Designing an antibody Fv against a Bacteroidota HMA domain

An arginine stands out at this site, a positive charge at the end of a loop rich in glutamate and aspartate. The target is an HMA domain-containing protein from Bacteroidota, and the binder is an antibody Fv. All structures and binding outcomes here are computed predictions, and none comes from an assay.

Target sequence: MIEVFRTNIDTVKEAAVMAGKLAEKLPGSRINFDLEDCDRVLRVEAAFVCPEEVRGLLLASGYHCERLD

Starting design: VH: QVQLKESGPGLVAPSQSLSITCTVSGLSLTAKSMNWVRQPPGKGLEWLGMIKSNGRARYNSTLKSRLSISKDNSKSQIFLKMNSLQTIDDARYYCVRLANTAEDDDYWGQGTLVTVSA VL: QAVVTQESALTTSPGETVTLTCRSSTGAITPFHVFNWVQEKPDHLFTGLIGASNNRLPGVPARFSGSLIGDKAALTITGAQTEDEAIYFCALGISSQWVFGGGTKLTVL

Predicted starting complex, target first:
């Protein structure tokens, strides 16, 4: 299952920090940021992905995301 | 200093293919994405597509079937190929860096003029 | 397909503050969107002004600023100069593509 999000993450360092936090909280997931996409994309791949959990984890770090269909 | 230099054929016959090379200095193509943009005479700008640092390309959805973008990291060059040219494809073609994040800068080449004529 | 709309022409005077806007047909421009501002001067000289919505690019005069005003992207020139007479394009990042506005011709009299 792959879920894709648009984010307001604005630096490579922020993306790396956030990817580490997501990997800790979502074990067994593959986390990828693509800041070379103008939507500044977050991709989460796992057996299950709860979009609201991902949104909550970003918000806890001061970031926002919106699921892309 | 970042420099982007486009080199193209100048004239292209109708229904033929266009090939343009952008030579890049002052930034690394293994770390940075690049874009192609065109401006028809007396008109506005149209984004054609981009190539990511990892070599994956994205295209303007209305032109995707005619476009191919590739690069050679060792020569610091980016290539645009466009098939089936018609007079509506007359334009100045630009190699461009467009910013996605606060860490990105924006750079424009001089552009190369392409005319489609019989 | 998204259409990005700008004022076709604006006139200002040296020392005046002028704001150019950029609107999307798909709805409000929000903090999730990325937009750039580019200046065109004769002959086909393009210079990036604002990247990543509000980042003034190196060498760009401090009188240029980018912002989000309501649901529109904005370029503000605080204290316009005669050399600011040019065409200004916005580029909006949407659906993993860039869409350019039609350009605003700014006249400084």
């Amino acid at each position: 299952m792959i879920e894709v999000f648009r984010t307001n993450i604005d630096t490579v360092k922020e993306a790396a920090v956030m990817a580490g936090k997501l990997a800790e909280k979502l074990p067994g997931s593959r986390i990828n940021f693509d800041l070379e996409d103008c939507d500044r994309v977050l991709r989460v791949e796992a057996a299950f992905v709860c979009p609201e959990e991902v949104r909550g984890l970003l918000l806890a770090s001061g970031y926002h995301c919106e699921r892309l269909d | 200093q970042v420099q982007l230099k486009e080199s193209g054929p100048g004239l292209v016959a109708p229904s033929q293919s266009l090939s343009i090379t952008c030579t890049v200095s002052g930034l690394s193509l293994t770390a940075k994405s690049m874009n192609w943009v065109r401006q028809p005479p007396g008109k506005g700008l149209e984004w054609l597509g981009m190539i990511k640092s990892n070599g994956r390309a994205r295209y303007n959805s209305t032109l995707k079937s005619r476009l191919s973008i590739s690069k050679d990291n060792s020569k610091s060059q980016i290539f645009l190929k466009m098939n089936s040219l018609q007079t509506i494809d007359d334009a100045r073609y630009y190699c461009v860096r467009l910013a996605n994040t606060a860490e990105d800068d924006d750079y424009w080449g001089q552009g190369t003029l392409v005319t489609v004529s019989a | 397909q998204a259409v990005v709309t700008q004022e076709s022409a604006l006139t200002t005077s040296p020392g005046e503050t002028v704001t150019l806007t950029c609107r999307s047909s798909t709805g409000a421009i929000t903090p999730f969107h990325v937009f750039n501002w580019v200046q065109e001067k004769p002959d086909h000289l393009f210079t990036g002004l604002i990247g990543a919505s509000n980042n003034r690019l190196p060498g760009v005069p401090a009188r240029f600023s980018g912002s989000l005003i309501g649901d529109k992207a904005a370029l503000t020139i605080t204290g316009a100069q005669t050399e600011d007479e040019a065409i200004y394009f916005c580029a909006l990042g949407i659906s993993s593509q860039w869409v350019f506005g039609g350009g605003t011709k700014l006249t400084v009299l």

Numbering runs sequentially along each chain. Initially, heavy-chain CDR-H2 meets target Asp34 and Glu36, CDR-H3 reaches target Asp10 to Val12 and Leu35 to Cys38, and light-chain CDR-L1 holds that arginine, Arg40. Each variant is compared with the baseline, the best design so far.

The variant with aspartate in place of heavy-chain Asn100 and alanine in place of light-chain Pro31 is predicted to be a severely compromised binder. Asn100 hydrogen-bonds to the backbone of target Leu35 and Glu36. Aspartate loses these bonds, though its backbone reaches target Arg40, and it brings negative charge to an acidic loop, a plausible liability. Alanine also loses the proline's backbone bond to Arg40.

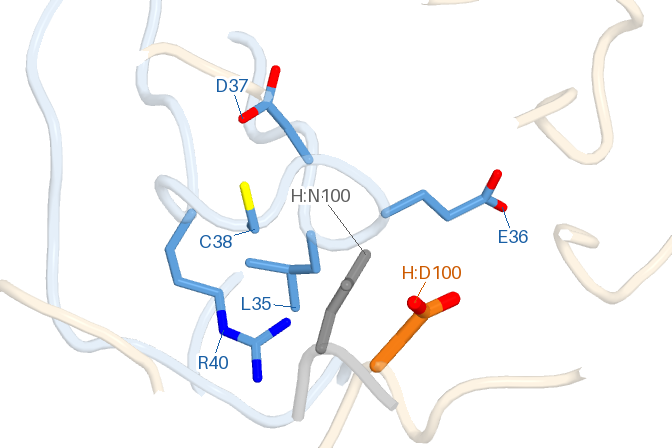
Aspartate in place of heavy-chain Asn100 near target Leu35 to Cys38 and Arg40, with the old side chain gray, the new one orange and target residues blue. Here and below, any dashes link polar atoms that lie close in one sampled model; a bond that most other predictions lack is treated as absent in the text.

Alanine in place of heavy-chain Ser33, with threonine in place of light-chain Val34, is expected to lower affinity. Alanine rests against target Glu36, which serine only grazes. Threonine trades valine's packing on target Arg40 for a hydrogen bond and packs on target Cys38. These contacts do not readily explain the decline.

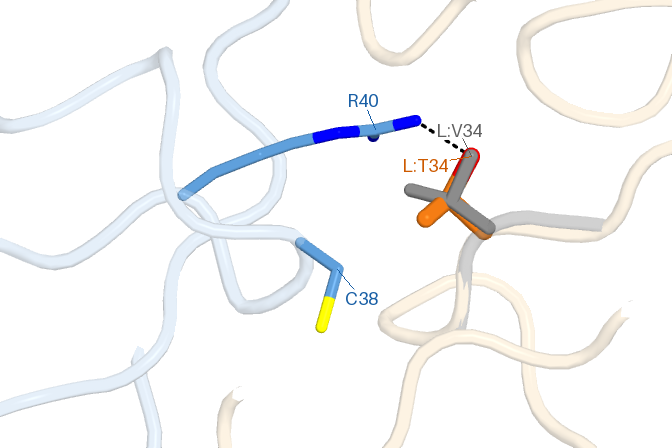
Threonine in place of light-chain Val34, with target Cys38 and Arg40.

Tyrosine in place of light-chain Ser95 appears inconsequential for predicted binding. Serine brushes target Asp39, and the much larger ring only skims Asp39 and Arg6, suggesting that this CDR-L3 side chain lies at the rim.

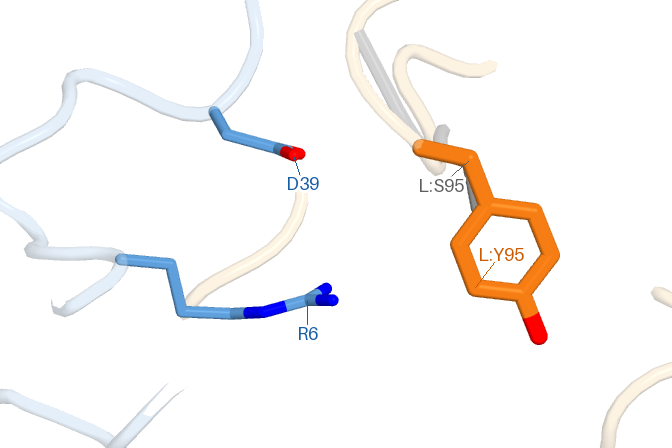
Tyrosine in place of light-chain Ser95, with target Arg6 and Asp39.

With glutamate in place of light-chain Val34 and arginine in place of light-chain Ser95, the variant is modelled as a much poorer binder. Glutamate adds a salt bridge to the packing on target Arg40, while arginine stays peripheral. Heavy-chain Thr101 loses contact with target Leu35, and light-chain Phe32 with target Thr7. Burying a carboxylate beside the acidic loop may cost more than the bridge repays.

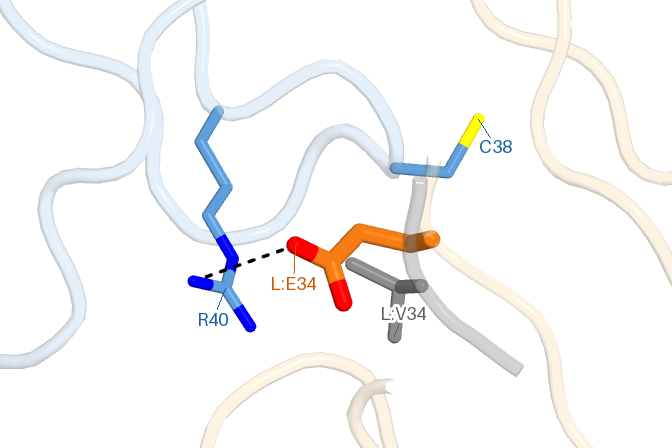
Glutamate in place of light-chain Val34, with target Cys38 and Arg40.

Threonine in place of light-chain Pro31 is expected to leave affinity intact. The backbone bond to target Arg40 gives way to glancing contact with target Asn8 and Arg40, so neither that bond nor the proline ring seems essential.

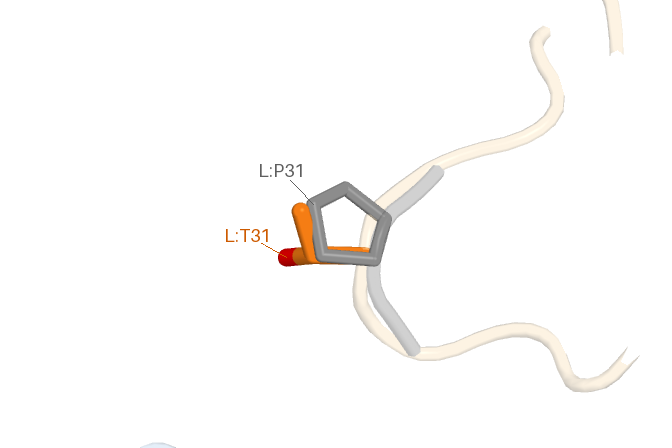
Threonine in place of light-chain Pro31, with no target residue close enough to draw.

Histidine in place of heavy-chain Thr101, together with glutamine in place of heavy-chain Glu103, appears detrimental to predicted binding. Where threonine packs on target Asp10 and Leu35, histidine also hydrogen-bonds to them and to Arg40. But glutamine gives up glutamate's hold on target Thr11 and the Val12 backbone, and heavy-chain Ala102 loses its backbone bonds to Asp10. Those anchors may be worth more than the new bonds.

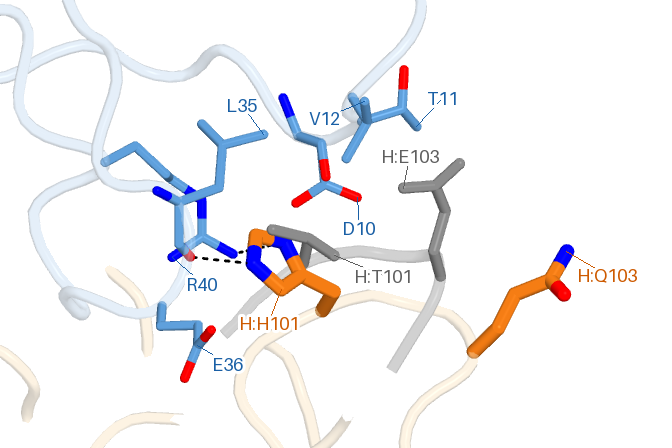
Histidine and glutamine in place of heavy-chain Thr101 and Glu103, with target Asp10 to Val12, Leu35, Glu36 and Arg40.

The variant carrying leucine in place of heavy-chain Ala102 and isoleucine in place of light-chain Ser95 is predicted to be a weaker binder. Leucine keeps the backbone-to-backbone bond with target Asp10 but exchanges alanine's other bond there for packing. Isoleucine, like serine, hardly reaches target Asp39. A hydrocarbon side chain may be a poor partner for the Asp10 carboxylate.

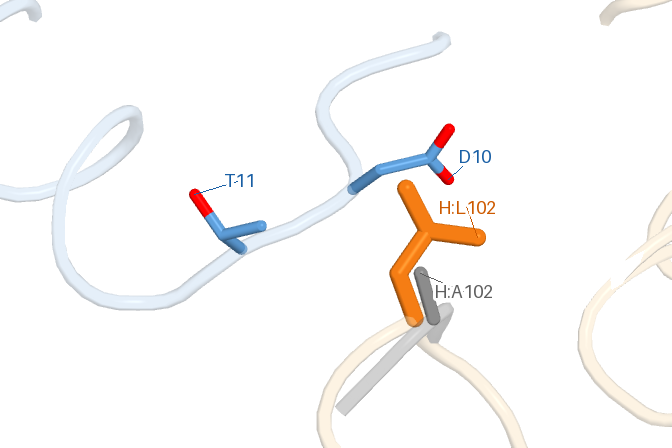
Leucine in place of heavy-chain Ala102, with target Asp10 and Thr11.

Aspartate in place of heavy-chain Glu103 is expected to raise affinity, and this variant becomes the baseline. Both residues pack on target Thr11 and hydrogen-bond to the backbone of target Val12, which lies in a helix. The contacts do not account for the gain, although a shorter side chain may give up less freedom in making the same bond.

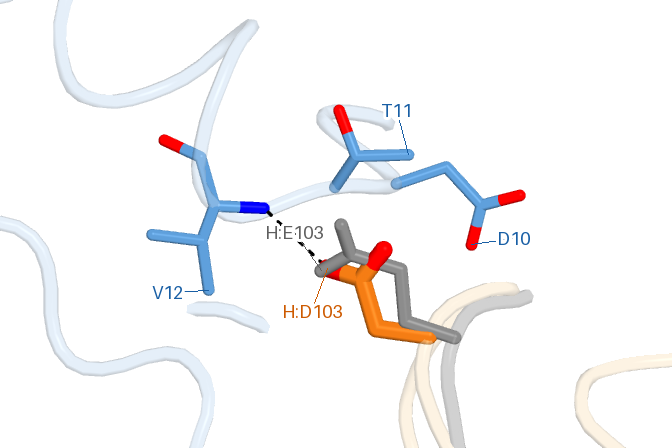
Aspartate in place of heavy-chain Glu103, with target Asp10, Thr11 and Val12.

Tyrosine in place of heavy-chain Asn100, paired with asparagine in place of heavy-chain Ala102, appears highly detrimental to predicted binding. The ring lies across target Glu36, Asp37 and Cys38 without the amide's bonds to the Leu35 and Glu36 backbone. The new asparagine, like leucine earlier, packs on target Asp10 at the expense of a bond. Either loss could contribute.

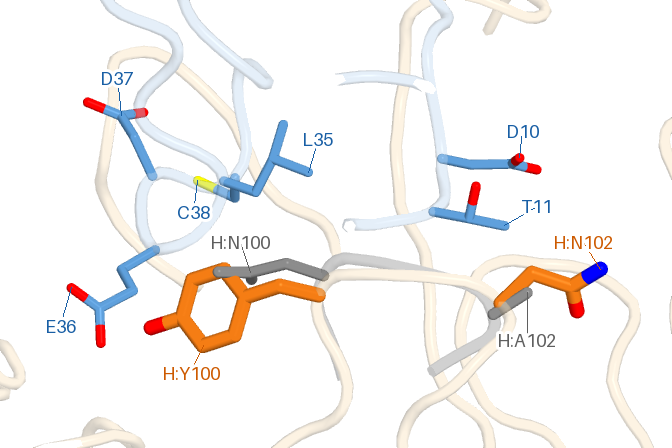
Tyrosine and asparagine in place of heavy-chain Asn100 and Ala102, with target Asp10, Thr11 and Leu35 to Cys38.

With threonine in place of light-chain Pro31 and leucine in place of light-chain Phe32, the variant is modelled as an improved binder, and both mutations carry forward. Leucine keeps phenylalanine's packing on target Arg6, Thr7, His64 and Cys65, exchanging Glu66 for Asn8. Proline only grazes target Arg40 in this baseline, whereas threonine and light-chain His33 now bond to it through their backbones. Since threonine alone was neutral earlier, leucine or the combination probably helps the loop settle.

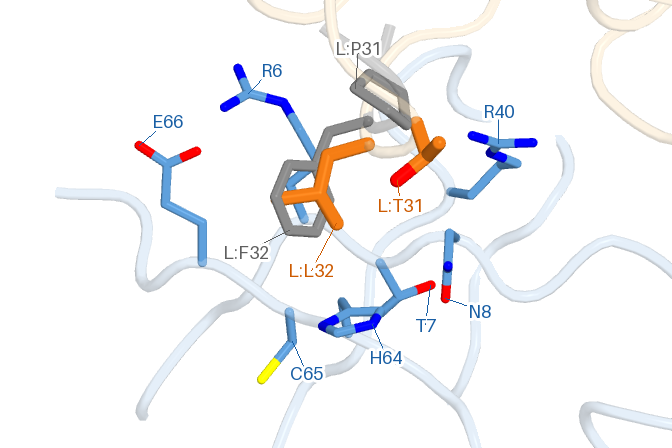
Threonine and leucine in place of light-chain Pro31 and Phe32, with target Arg6 to Asn8, Arg40 and His64 to Glu66.

Lysine in place of heavy-chain Ala102, with tyrosine in place of light-chain Ile94, is expected to increase affinity, and both join the baseline. Lysine keeps the backbone-to-backbone bond with target Asp10, packs on Asp10 and Thr11, and forms a salt bridge with Asp10 that leucine and asparagine cannot offer. Tyrosine turns isoleucine's marginal contact into packing on target Arg6 and hydrogen bonds to Arg6 and Glu66. The gain cannot be divided between them.

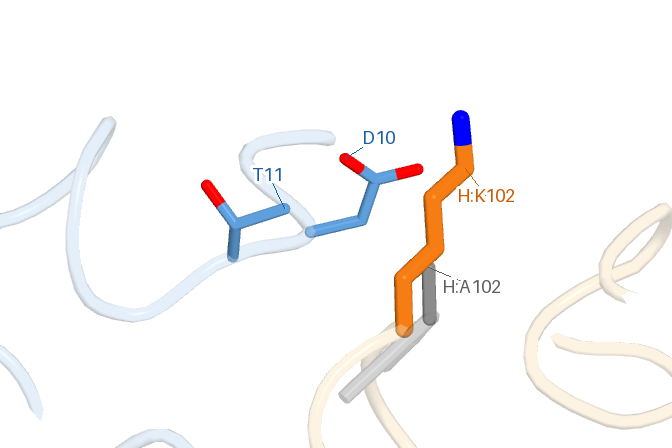
Lysine in place of heavy-chain Ala102, with target Asp10 and Thr11.

Tyrosine in place of heavy-chain Ser53, combined with lysine in place of light-chain Tyr94, appears unfavorable for predicted binding. Serine's hydrogen bonds to target Glu36 become simple packing, though heavy-chain Ser33 picks up bonds to that glutamate. Lysine loses the ring's contacts with target Arg6 and Glu66, perhaps repelled by the arginine.

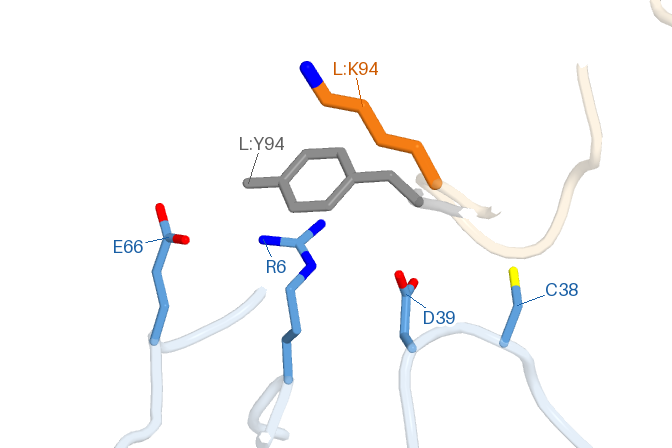
Lysine in place of light-chain Tyr94, with target Arg6, Cys38, Asp39 and Glu66.

The variant with threonine in place of heavy-chain Asn100 is predicted to bind about as well as the baseline, which is retained. Threonine drops the bond to target Glu36 but keeps the Leu35 backbone bond and the packing on Cys38. Aspartate and tyrosine lack that Leu35 bond, suggesting that a small neutral hydrogen-bond donor suits this position.

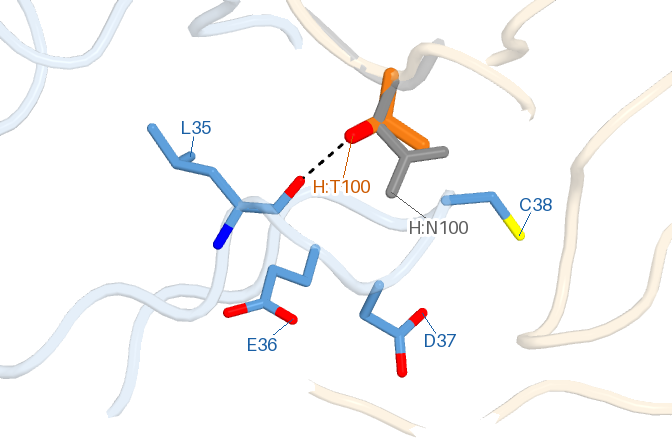
Threonine in place of heavy-chain Asn100, with target Leu35 to Cys38.

Phenylalanine in place of light-chain Tyr94 and histidine in place of light-chain Trp98 are together expected to leave affinity about unchanged, and neither is adopted. Phenylalanine still packs on target Arg6 without tyrosine's hydrogen bonds, and histidine covers target Cys38 as tryptophan does. Ring packing may therefore matter more than the hydroxyl.

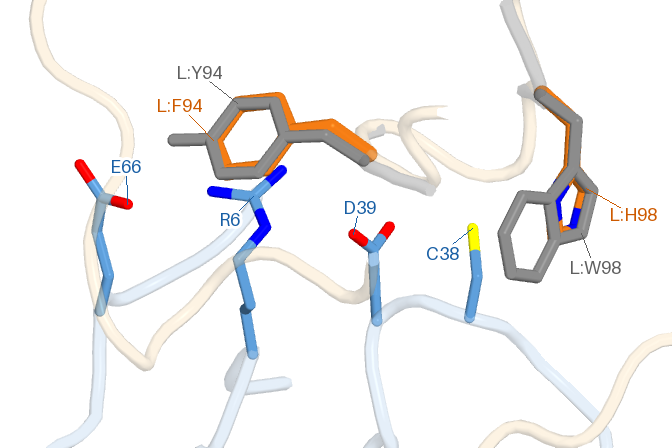
Phenylalanine and histidine in place of light-chain Tyr94 and Trp98, with target Arg6, Cys38, Asp39 and Glu66.

Arginine in place of heavy-chain Lys52, with phenylalanine in place of light-chain Gly93, appears severely detrimental to predicted binding. The baseline's lysine forms salt bridges with target Asp34 and Asp37, and its glycine lies just within reach of target Cys38. The variant cannot be placed reliably, so its contacts are unknown and crowding by either larger side chain is only a guess.

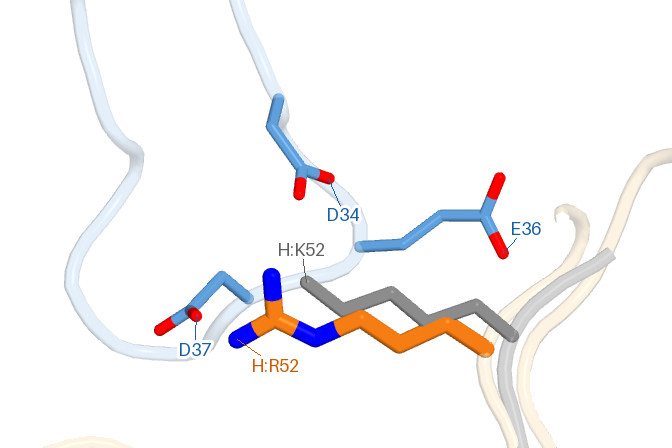
Arginine in place of heavy-chain Lys52, overlaid on the baseline's pose, with target Asp34, Glu36 and Asp37.

The best design overall carries heavy-chain Lys102 and Asp103 and light-chain Thr31, Leu32 and Tyr94. It is predicted to bind far better than the starting design, with a confidently modelled interface.

Final design: VH: QVQLKESGPGLVAPSQSLSITCTVSGLSLTAKSMNWVRQPPGKGLEWLGMIKSNGRARYNSTLKSRLSISKDNSKSQIFLKMNSLQTIDDARYYCVRLANTKDDDDYWGQGTLVTVSA VL: QAVVTQESALTTSPGETVTLTCRSSTGAITTLHVFNWVQEKPDHLFTGLIGASNNRLPGVPARFSGSLIGDKAALTITGAQTEDEAIYFCALGYSSQWVFGGGTKLTVL

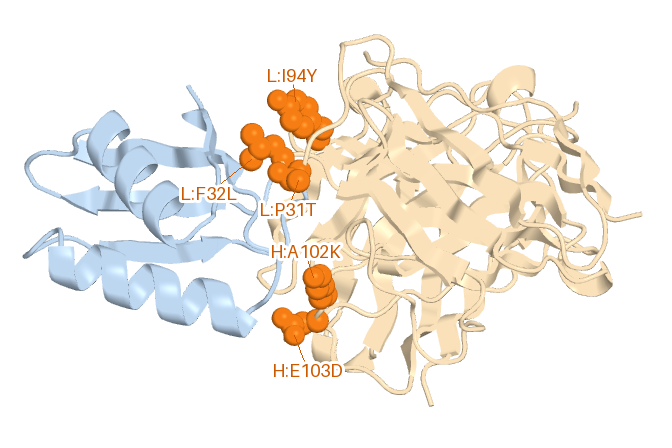
The whole final complex, with the target pale blue, the binder pale orange and side chains that differ from the start as orange spheres.

On the heavy chain, the predictions favor lysines at 52 and 102 facing target Asp34, Asp37 and Asp10, and serine at 53 bonding to target Glu36. Position 100 suits asparagine or threonine against the target's Leu35 backbone, and position 103 suits a short carboxylate against its Val12 backbone. On the light chain, they favor Thr31 with Leu32, backbone bonds and valine packing around target Arg40, an aromatic ring at 94 against target Arg6, and a ring at 98 over target Cys38.

The predicted cautions all come from paired mutations and are less certain. They argue against aspartate or tyrosine at heavy-chain 100, bulk at heavy-chain 53, larger uncharged residues at heavy-chain 102 and loss of the heavy-chain 103 carboxylate. They also disfavor polar replacements for light-chain Val34, lysine at light-chain 94, and enlarging heavy-chain Lys52 and light-chain Gly93 together.